Redesigning a minibinder against the receptor-like protein kinase At3g47110

The target, from the rosid receptor-like protein kinase At3g47110, has this sequence: MESPNITIDQFALLALKANVHDPQNLLATNWSISTSVCNWIGVSCGSKHLRVTALSLSIMSLTGTIPPHLGNLSFLSWLDIKNNSFQGSLRVELTHLHWLKYISFAKNNFIGEIPSWFDSFPKLESLFLHDNYFSGVLPSSLCYLPKL

The starting binder, 82 residues long, is: MSKEEQYEEVKVLAEEADIVLEKLEKSEDYEFALAFAKLELKAFERLAAQSEGDAREKAEEMIGKLRKFIEINEKKIEEEEQ

Backbone model:
Amino acid sequence: MESPNITIDQFALLALKANVHDPQNLLATNWSISTSVCNWIGVSCGSKHLRVTALSLSIMSLTGTIPPHLGNLSFLSWLDIKNNSFQGSLRVELTHLHWLKYISFAKNNFIGEIPSWFDSFPKLESLFLHDNYFSGVLPSSLCYLPKL
Amino acid sequence: MSKEEQYEEVKVLAEEADIVLEKLEKSEDYEFALAFAKLELKAFERLAAQSEGDAREKAEEMIGKLRKFIEINEKKIEEEEQ
Repeated sequence: MESPNITIDQFALLALKANVHDPQNLLATNWSISTSVCNWIGVSCGSKHLRVTALSLSIMSLTGTIPPHLGNLSFLSWLDIKNNSFQGSLRVELTHLHWLKYISFAKNNFIGEIPSWFDSFPKLESLFLHDNYFSGVLPSSLCYLPKL
Repeated sequence: MSKEEQYEEVKVLAEEADIVLEKLEKSEDYEFALAFAKLELKAFERLAAQSEGDAREKAEEMIGKLRKFIEINEKKIEEEEQ
């Protein structure tokens, strides 16, 4: 492991772990300082820079909230937490993730207005927000956001 | 949850995965495509383990697609390293 900043990613993911209830113990037994972040369940790293590039916690029966620390996963291009019971509002700190291509928050318990800042992701190609408790006016393209 | 409701839930999840796989087939970033497919494979394996009947068969169908996608993309990475 040659990336000096992987501890930034580790801290962000441990903050997420601290904000969720994990009844299936999928994260509790695996997300441990005794193992490499790049080998954690739901986590994938880039082969050159060895920073976290993908996070998928889909279909894990998780509840809880998304902490602002997730915005520190600077190399993240794939964020998928669909089909859980996450709640609360989406955090503006996610706008720090300039490499995001794919985001799914579908099938959760998120609340609040659909953030206007999803248009600010320069590389975003897919966005799934359906089956939540968002309010307000939604653009017709929110379930799919083609880059082209 | 009824068996019909479970099937429809799995079907929607599989359809969304298919949409993403179609985009990734056009991508030259094979490492990223592999990361998605491997993570999604684990998610559908969990879903299949929680499912019965037609819902389980639908989840297993997607598992097969993901495994084939992984094989194809691993071959592409090997060819580029030559």

Two binder helices meet a target surface of strands and loops. Helix 1 runs from the target's K107 and K82 toward its aromatic W78, Y102 and F128. Helix 2 also reaches W78, along with the target's S47, S56 and the loop from S58 to M60.

All structures here are computed, and so is every verdict on whether binding rises, falls or holds. Each mutant is a change to the binder, built on and compared with the best design so far, the incumbent.

Problem. What happens with V20Q in helix 1 and L39N in helix 2?

Solution. Predicted affinity decreases sharply. Q20 keeps valine's contacts with the target's W78 and Y102 but loses F128. N39 stays against the target's S56 and trades G42 for a hydrogen bond to S44. Elsewhere, binder F32 leaves the target's K101. Lost nonpolar contact may matter in this setting, but neither mutation can be blamed separately.

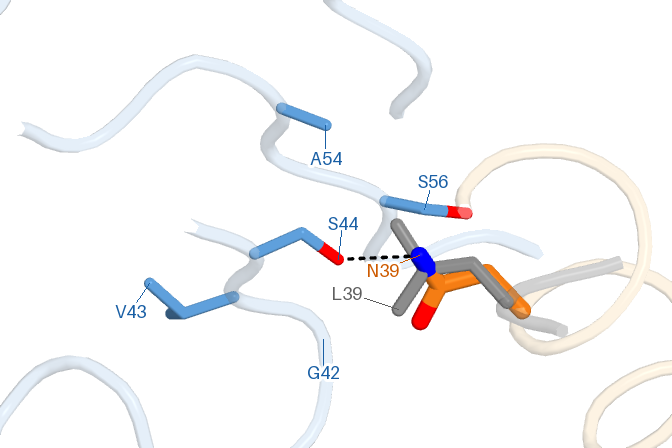
L39N near the target's G42, S44 and S56, with the old side chain gray, the new one orange and target residues blue. Only one of the repeated predictions is pictured each time, with dashes for its possible hydrogen bonds; only those that persist from model to model count as bonds in the text.

Problem. How does the binder fare with D29E in the loop and E31L in helix 2?

Solution. It is expected to be a weaker binder. The longer E29 turns a glancing contact with the target's K101 into a salt bridge. Leucine's side chain cannot hydrogen-bond, however, and L31 only grazes the target's S47, which glutamate bonded. The new bridge does not ensure a net gain.

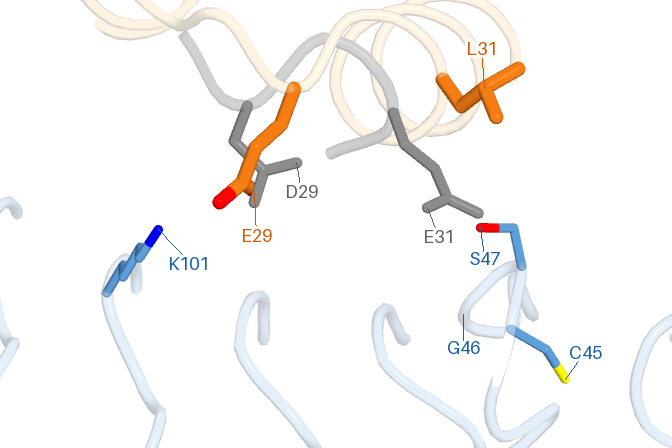
E31L and D29E with the target's S47 and K101.

Problem. What follows from F32A, R46Q and L47W, all in helix 2?

Solution. Computed binding goes far down, and the complex cannot be modelled reliably. Previously, F32 lay against the target's S77, W78 and K101, R46 hydrogen-bonded to its backbone at S58 and I59, and L47 touched its I59. Losing the ring, shortening the arginine or adding tryptophan's bulk could each contribute.

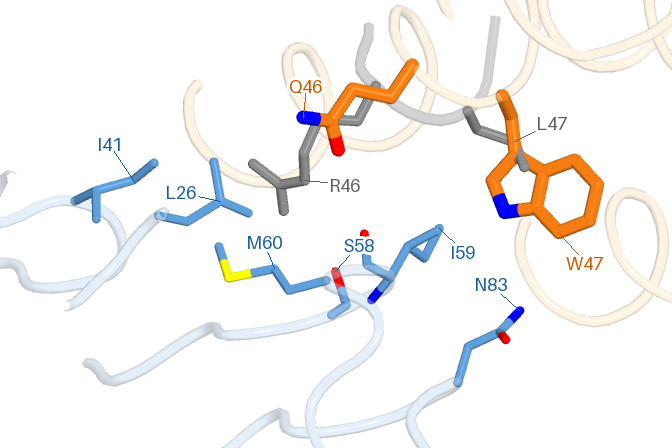
R46Q and L47W near the target's S58, I59 and M60.

Problem. What is the effect of E9D in helix 1, with E31H and A43V in helix 2?

Solution. Predicted affinity drops steeply, leaving the binder's placement uncertain. Aspartate may be too short to preserve E9's salt bridge with the target's K107. Histidine replaces the glutamate bonded to the target's S47, and valine adds bulk beside its S58 and I59. The effects cannot be separated.

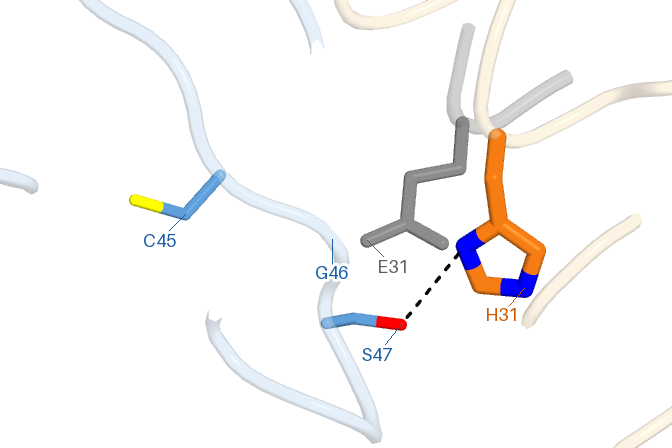
E31H beside the target's C45, G46 and S47.

Problem. Suppose L24W in helix 1 joins L39N and R46V in helix 2. What then?

Solution. A much weaker binder is expected, with no trustworthy model of the complex. L24 had no stable target contact, while L39 rested on the target's G42 and S56. Valine cannot reproduce R46's side-chain hydrogen bonds to the target backbone, a plausible contributor.

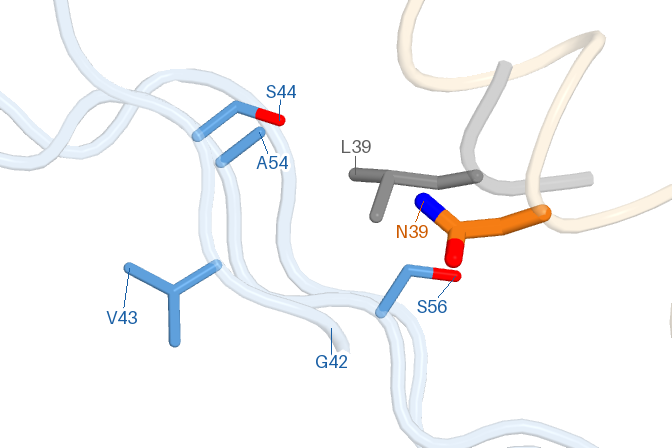
L39N with the target's G42, S44 and S56.

Problem. Where do K23I in helix 1 and L39V in helix 2 take the design?

Solution. Computed binding goes down heavily, and no dependable arrangement emerges. Isoleucine cannot make K23's hydrogen bonds to the target's S126 and E125 backbone, and valine has less reach toward its G42 and S56. Both newcomers branch close to the backbone, which helices tend to disfavor, though that explanation is untested.

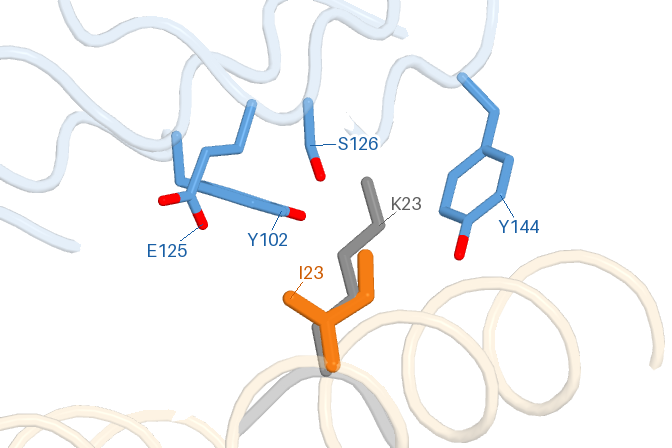
K23I near the target's Y102, E125 and S126.

Problem. What comes of L24F in helix 1, with E31M and Q50E in helix 2?

Solution. Predicted affinity decreases greatly, and the binding geometry is unresolved. Of the original residues, only E31 was firmly engaged, with the target's S47. Q50 merely brushed the target's Q24 and I59, and L24 had no lasting partner. These contacts do little to explain so large a loss.

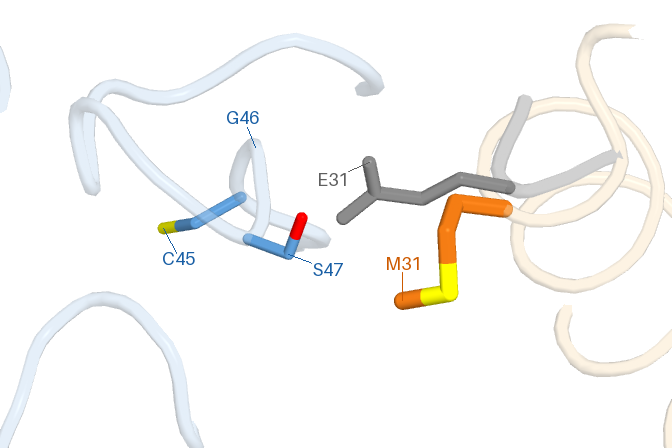
E31M next to the target's G46 and S47.

Problem. How do V12S and K23M, both in helix 1, compare with the incumbent?

Solution. Computed binding is about unchanged, so the starting design stays. S12 hydrogen-bonds to the target's K107, where valine had no steady contact. M23 gives up lysine's hydrogen bonds and lies against the target's W78 and S126. Those bonds appear replaceable, at least in this combination.

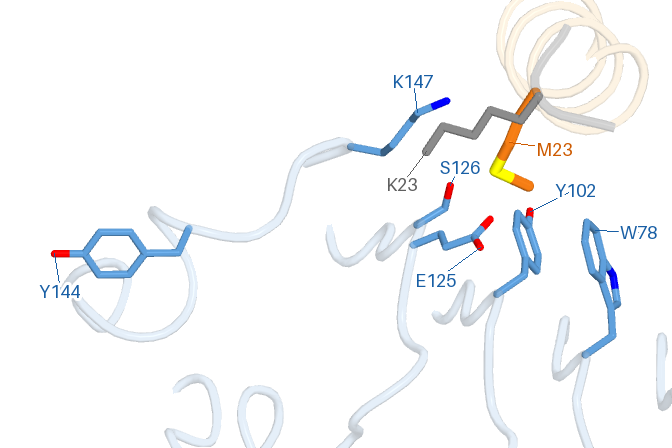
K23M with the target's W78, E125 and S126.

Problem. What results from V20Q and K23M in helix 1, plus F36V in helix 2?

Solution. Predicted affinity increases greatly, and all three mutations carry forward in a new incumbent. Q20 loses the target's F128 but keeps W78 and Y102, now hydrogen-bonding to D80 and Y102. Flexible, nonpolar M23 spreads across the target's W78, K101, Y102 and E125, while V36 retains phenylalanine's contact with W78.

V20Q and K23M have each appeared before without a gain. The smaller residue at 36 may let them settle around the target's aromatic rings, but no mutant isolates it. Binder E31 also loses part of its contact with the target's S47, suggesting that contact is not decisive.

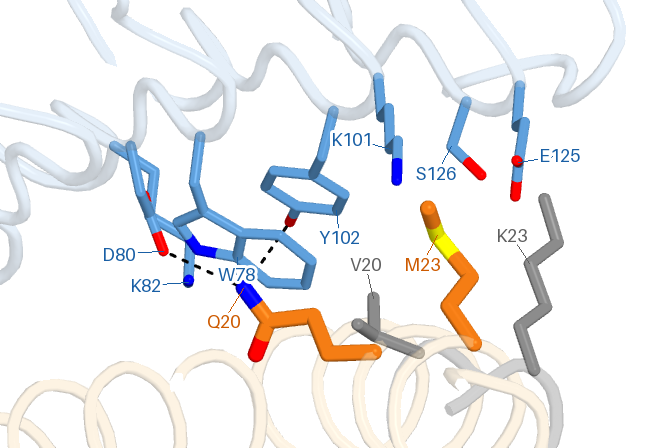
K23M and V20Q among the target's W78, D80, Y102 and E125.

Problem. What do F32Y and A43R in helix 2 do?

Solution. Predicted affinity holds roughly level, and the incumbent remains. Y32 keeps the target's S77 and W78 and exchanges T53 for K101. R43 hydrogen-bonds to the target's S58, which alanine scarcely reached. The binder shifts, however, and its E9 loses the salt bridge to the target's K107, so gains and losses may cancel.

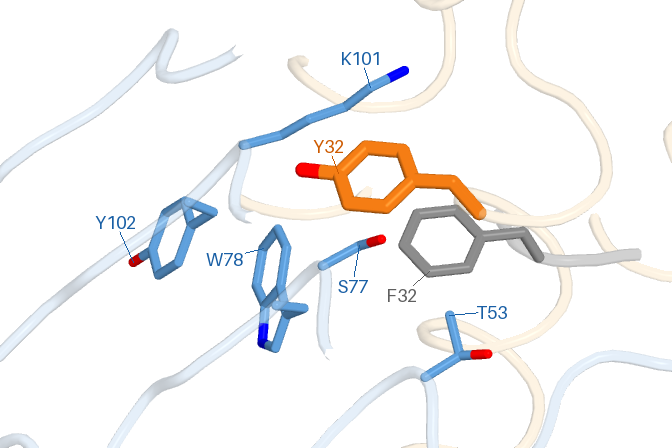
F32Y with the target's T53, S77, W78 and K101.

Problem. What should we expect from E16K in helix 1, with F32I and R46V in helix 2?

Solution. Computed binding falls a long way, with no credible bound structure. E16 was hydrogen-bonded to the target's Y102 and S104 and touched its K82, which could repel a lysine. The mutant also removes the ring beside the target's W78 and the arginine holding its backbone, so the cause is unclear.

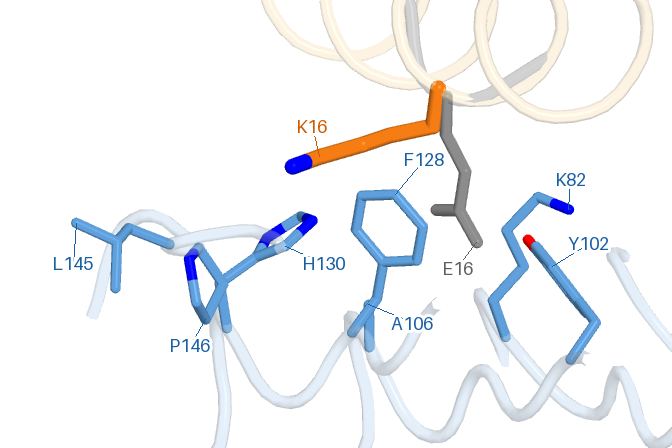
E16K, laid onto the incumbent's pose, near the target's K82, Y102 and F128.

Problem. What happens when E9H in helix 1 is paired with L39N in helix 2?

Solution. This mutant is expected to be a stronger binder and becomes the incumbent, carrying both mutations forward. H9 replaces the salt bridge to the target's K107 with a hydrogen bond and close packing. N39 keeps only S56 of leucine's target contacts, while binder A43 settles against the target's I59. Neither mutation earns the credit alone, but L39N, previously seen in weaker mutants, evidently depends on its company.

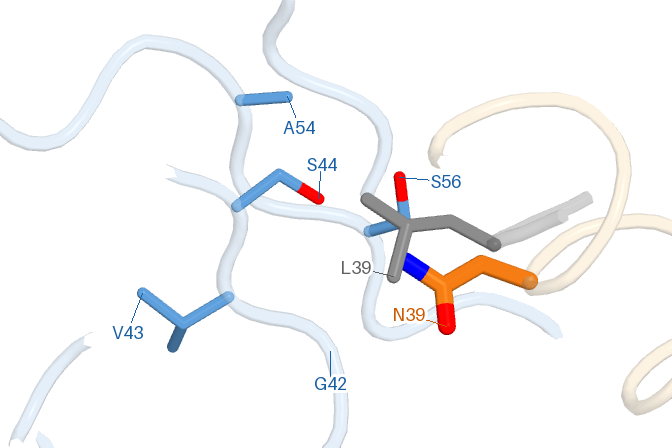
L39N beside the target's G42, V43, A54 and S56.

Problem. How do V12S and Q20A in helix 1, with N39D in helix 2, affect binding?

Solution. Computed binding stays much the same, and the incumbent is kept. S12 loosens valine's contact with the target's K107, and D39 still touches its S56. A20 remains against the target's W78 and Y102 without glutamine's hydrogen bonds, which suggests those bonds are not essential.

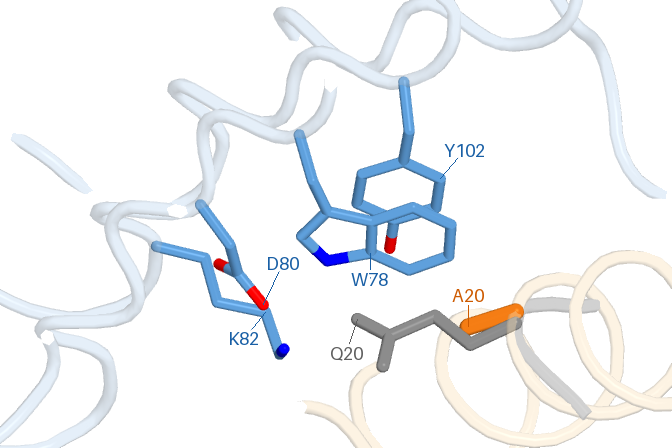
Q20A with the target's W78, D80 and Y102.

Problem. What is the result of L13W in helix 1 and R46N in helix 2?

Solution. Predicted affinity decreases sharply. W13 keeps the target's N83 and K107 but loses K82. The short N46 makes no lasting target contact, giving up arginine's hold on the S58 to M60 loop. The binder shifts, perhaps from the lost anchor, the added bulk or both.

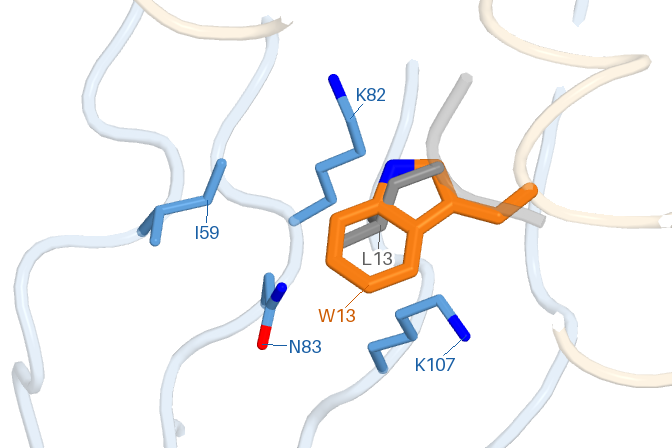
L13W near the target's K82, N83 and K107.

Problem. What about L13E in helix 1 and L47F in helix 2?

Solution. The mutant is expected to bind far more weakly. E13 keeps leucine's contacts and adds a hydrogen bond to the target's N83 and a salt bridge to its K107, although binder H9 now bonds to K107 through its backbone instead. F47, like leucine, rests on the target's I59. The contacts do not explain the drop, though stripping water from a charged group may be costly.

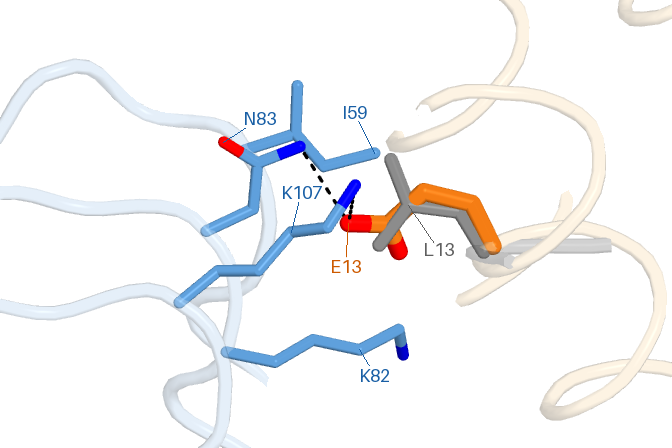
L13E with the target's K82, N83 and K107.

Problem. What follows from I19V in helix 1, with V36Y and R46Y in helix 2?

Solution. Computed binding goes down steeply, and the binder cannot be placed with confidence. Valine shortens the side chain touching the target's F128, and Y36 restores a large ring beside its W78. Tyrosine at 46 probably cannot mimic arginine's backbone bonding, but any of these changes could matter.

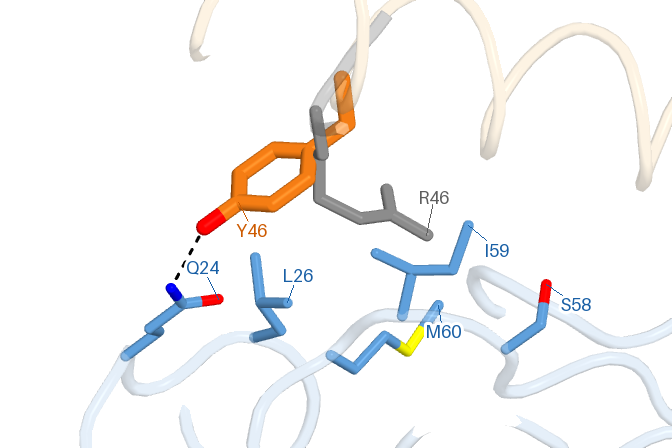
R46Y near the target's S58, I59 and M60.

Problem. How does the design respond to E16K in helix 1 and A35L in helix 2?

Solution. Predicted affinity decreases greatly, with no reliable complex. Lysine again replaces the glutamate bonded to the target's Y102 and S104, while leucine adds bulk where A35 skimmed its S44. The repeated loss casts suspicion on E16K, though crowding at 35 remains possible.

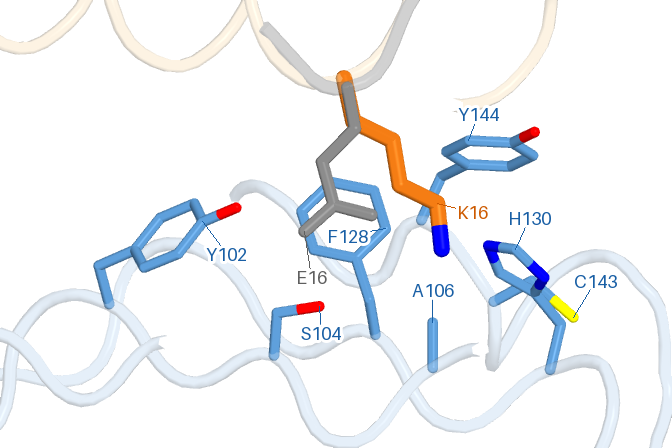
E16K, laid onto the incumbent's pose, near the target's Y102, S104 and F128.

Problem. What comes of H9D and Q20D in helix 1, with R46A in helix 2?

Solution. A much weaker binder is expected, and its position is uncertain. D9 removes the ring lying against the target's K107, D20 could be repelled by its D80, and A46 has no side-chain donors for its backbone. Each is a plausible cost.

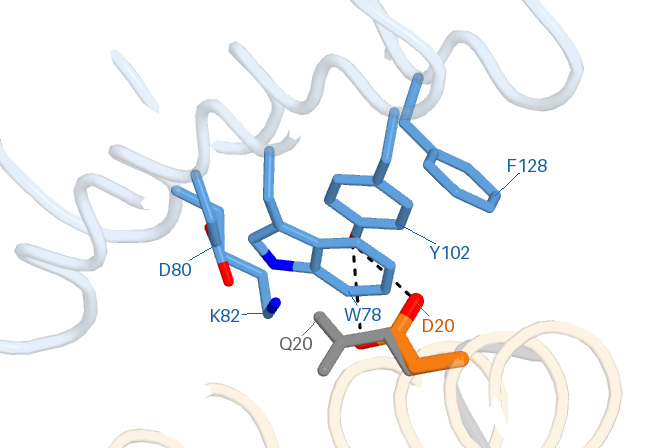
Q20D with the target's W78, D80 and Y102.

The best design carries E9H, V20Q, K23M, F36V and L39N. It has a confidently modelled interface and is predicted to bind far more strongly than the start: MSKEEQYEHVKVLAEEADIQLEMLEKSEDYEFALAVAKNELKAFERLAAQSEGDAREKAEEMIGKLRKFIEINEKKIEEEEQ

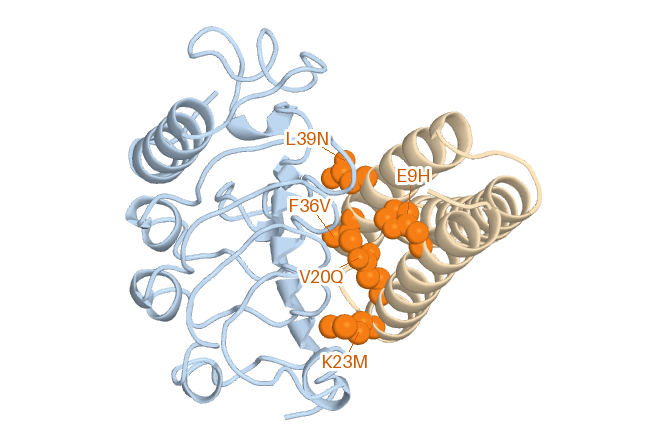
The final complex, target pale blue and binder pale orange, with side chains that differ from the start as orange spheres.

What does this target want? The predictions favor a mostly nonpolar cover for its W78 and Y102: methionine at binder position 23, an aromatic ring at 32 and valine at 36, with glutamine or alanine at 20. They also favor keeping R46 bonded to the target backbone at S58 and I59, and E16 bonded to its Y102 and S104. Every mutant replacing either has much lower predicted affinity, although none changes it alone.

Near the target's K107, the favored design has histidine at 9 and leucine at 13. It places asparagine at 39 against the target's S56, where aspartate also appears tolerated, and L47 against its I59. The predictions argue against lysine at 16, aspartate at 9 or 20, tryptophan or glutamate at 13, and aromatic rings at 24 or 47, all seen only in combination. They also warn against trusting an added salt bridge or hydrogen bond without considering the fit of both helices.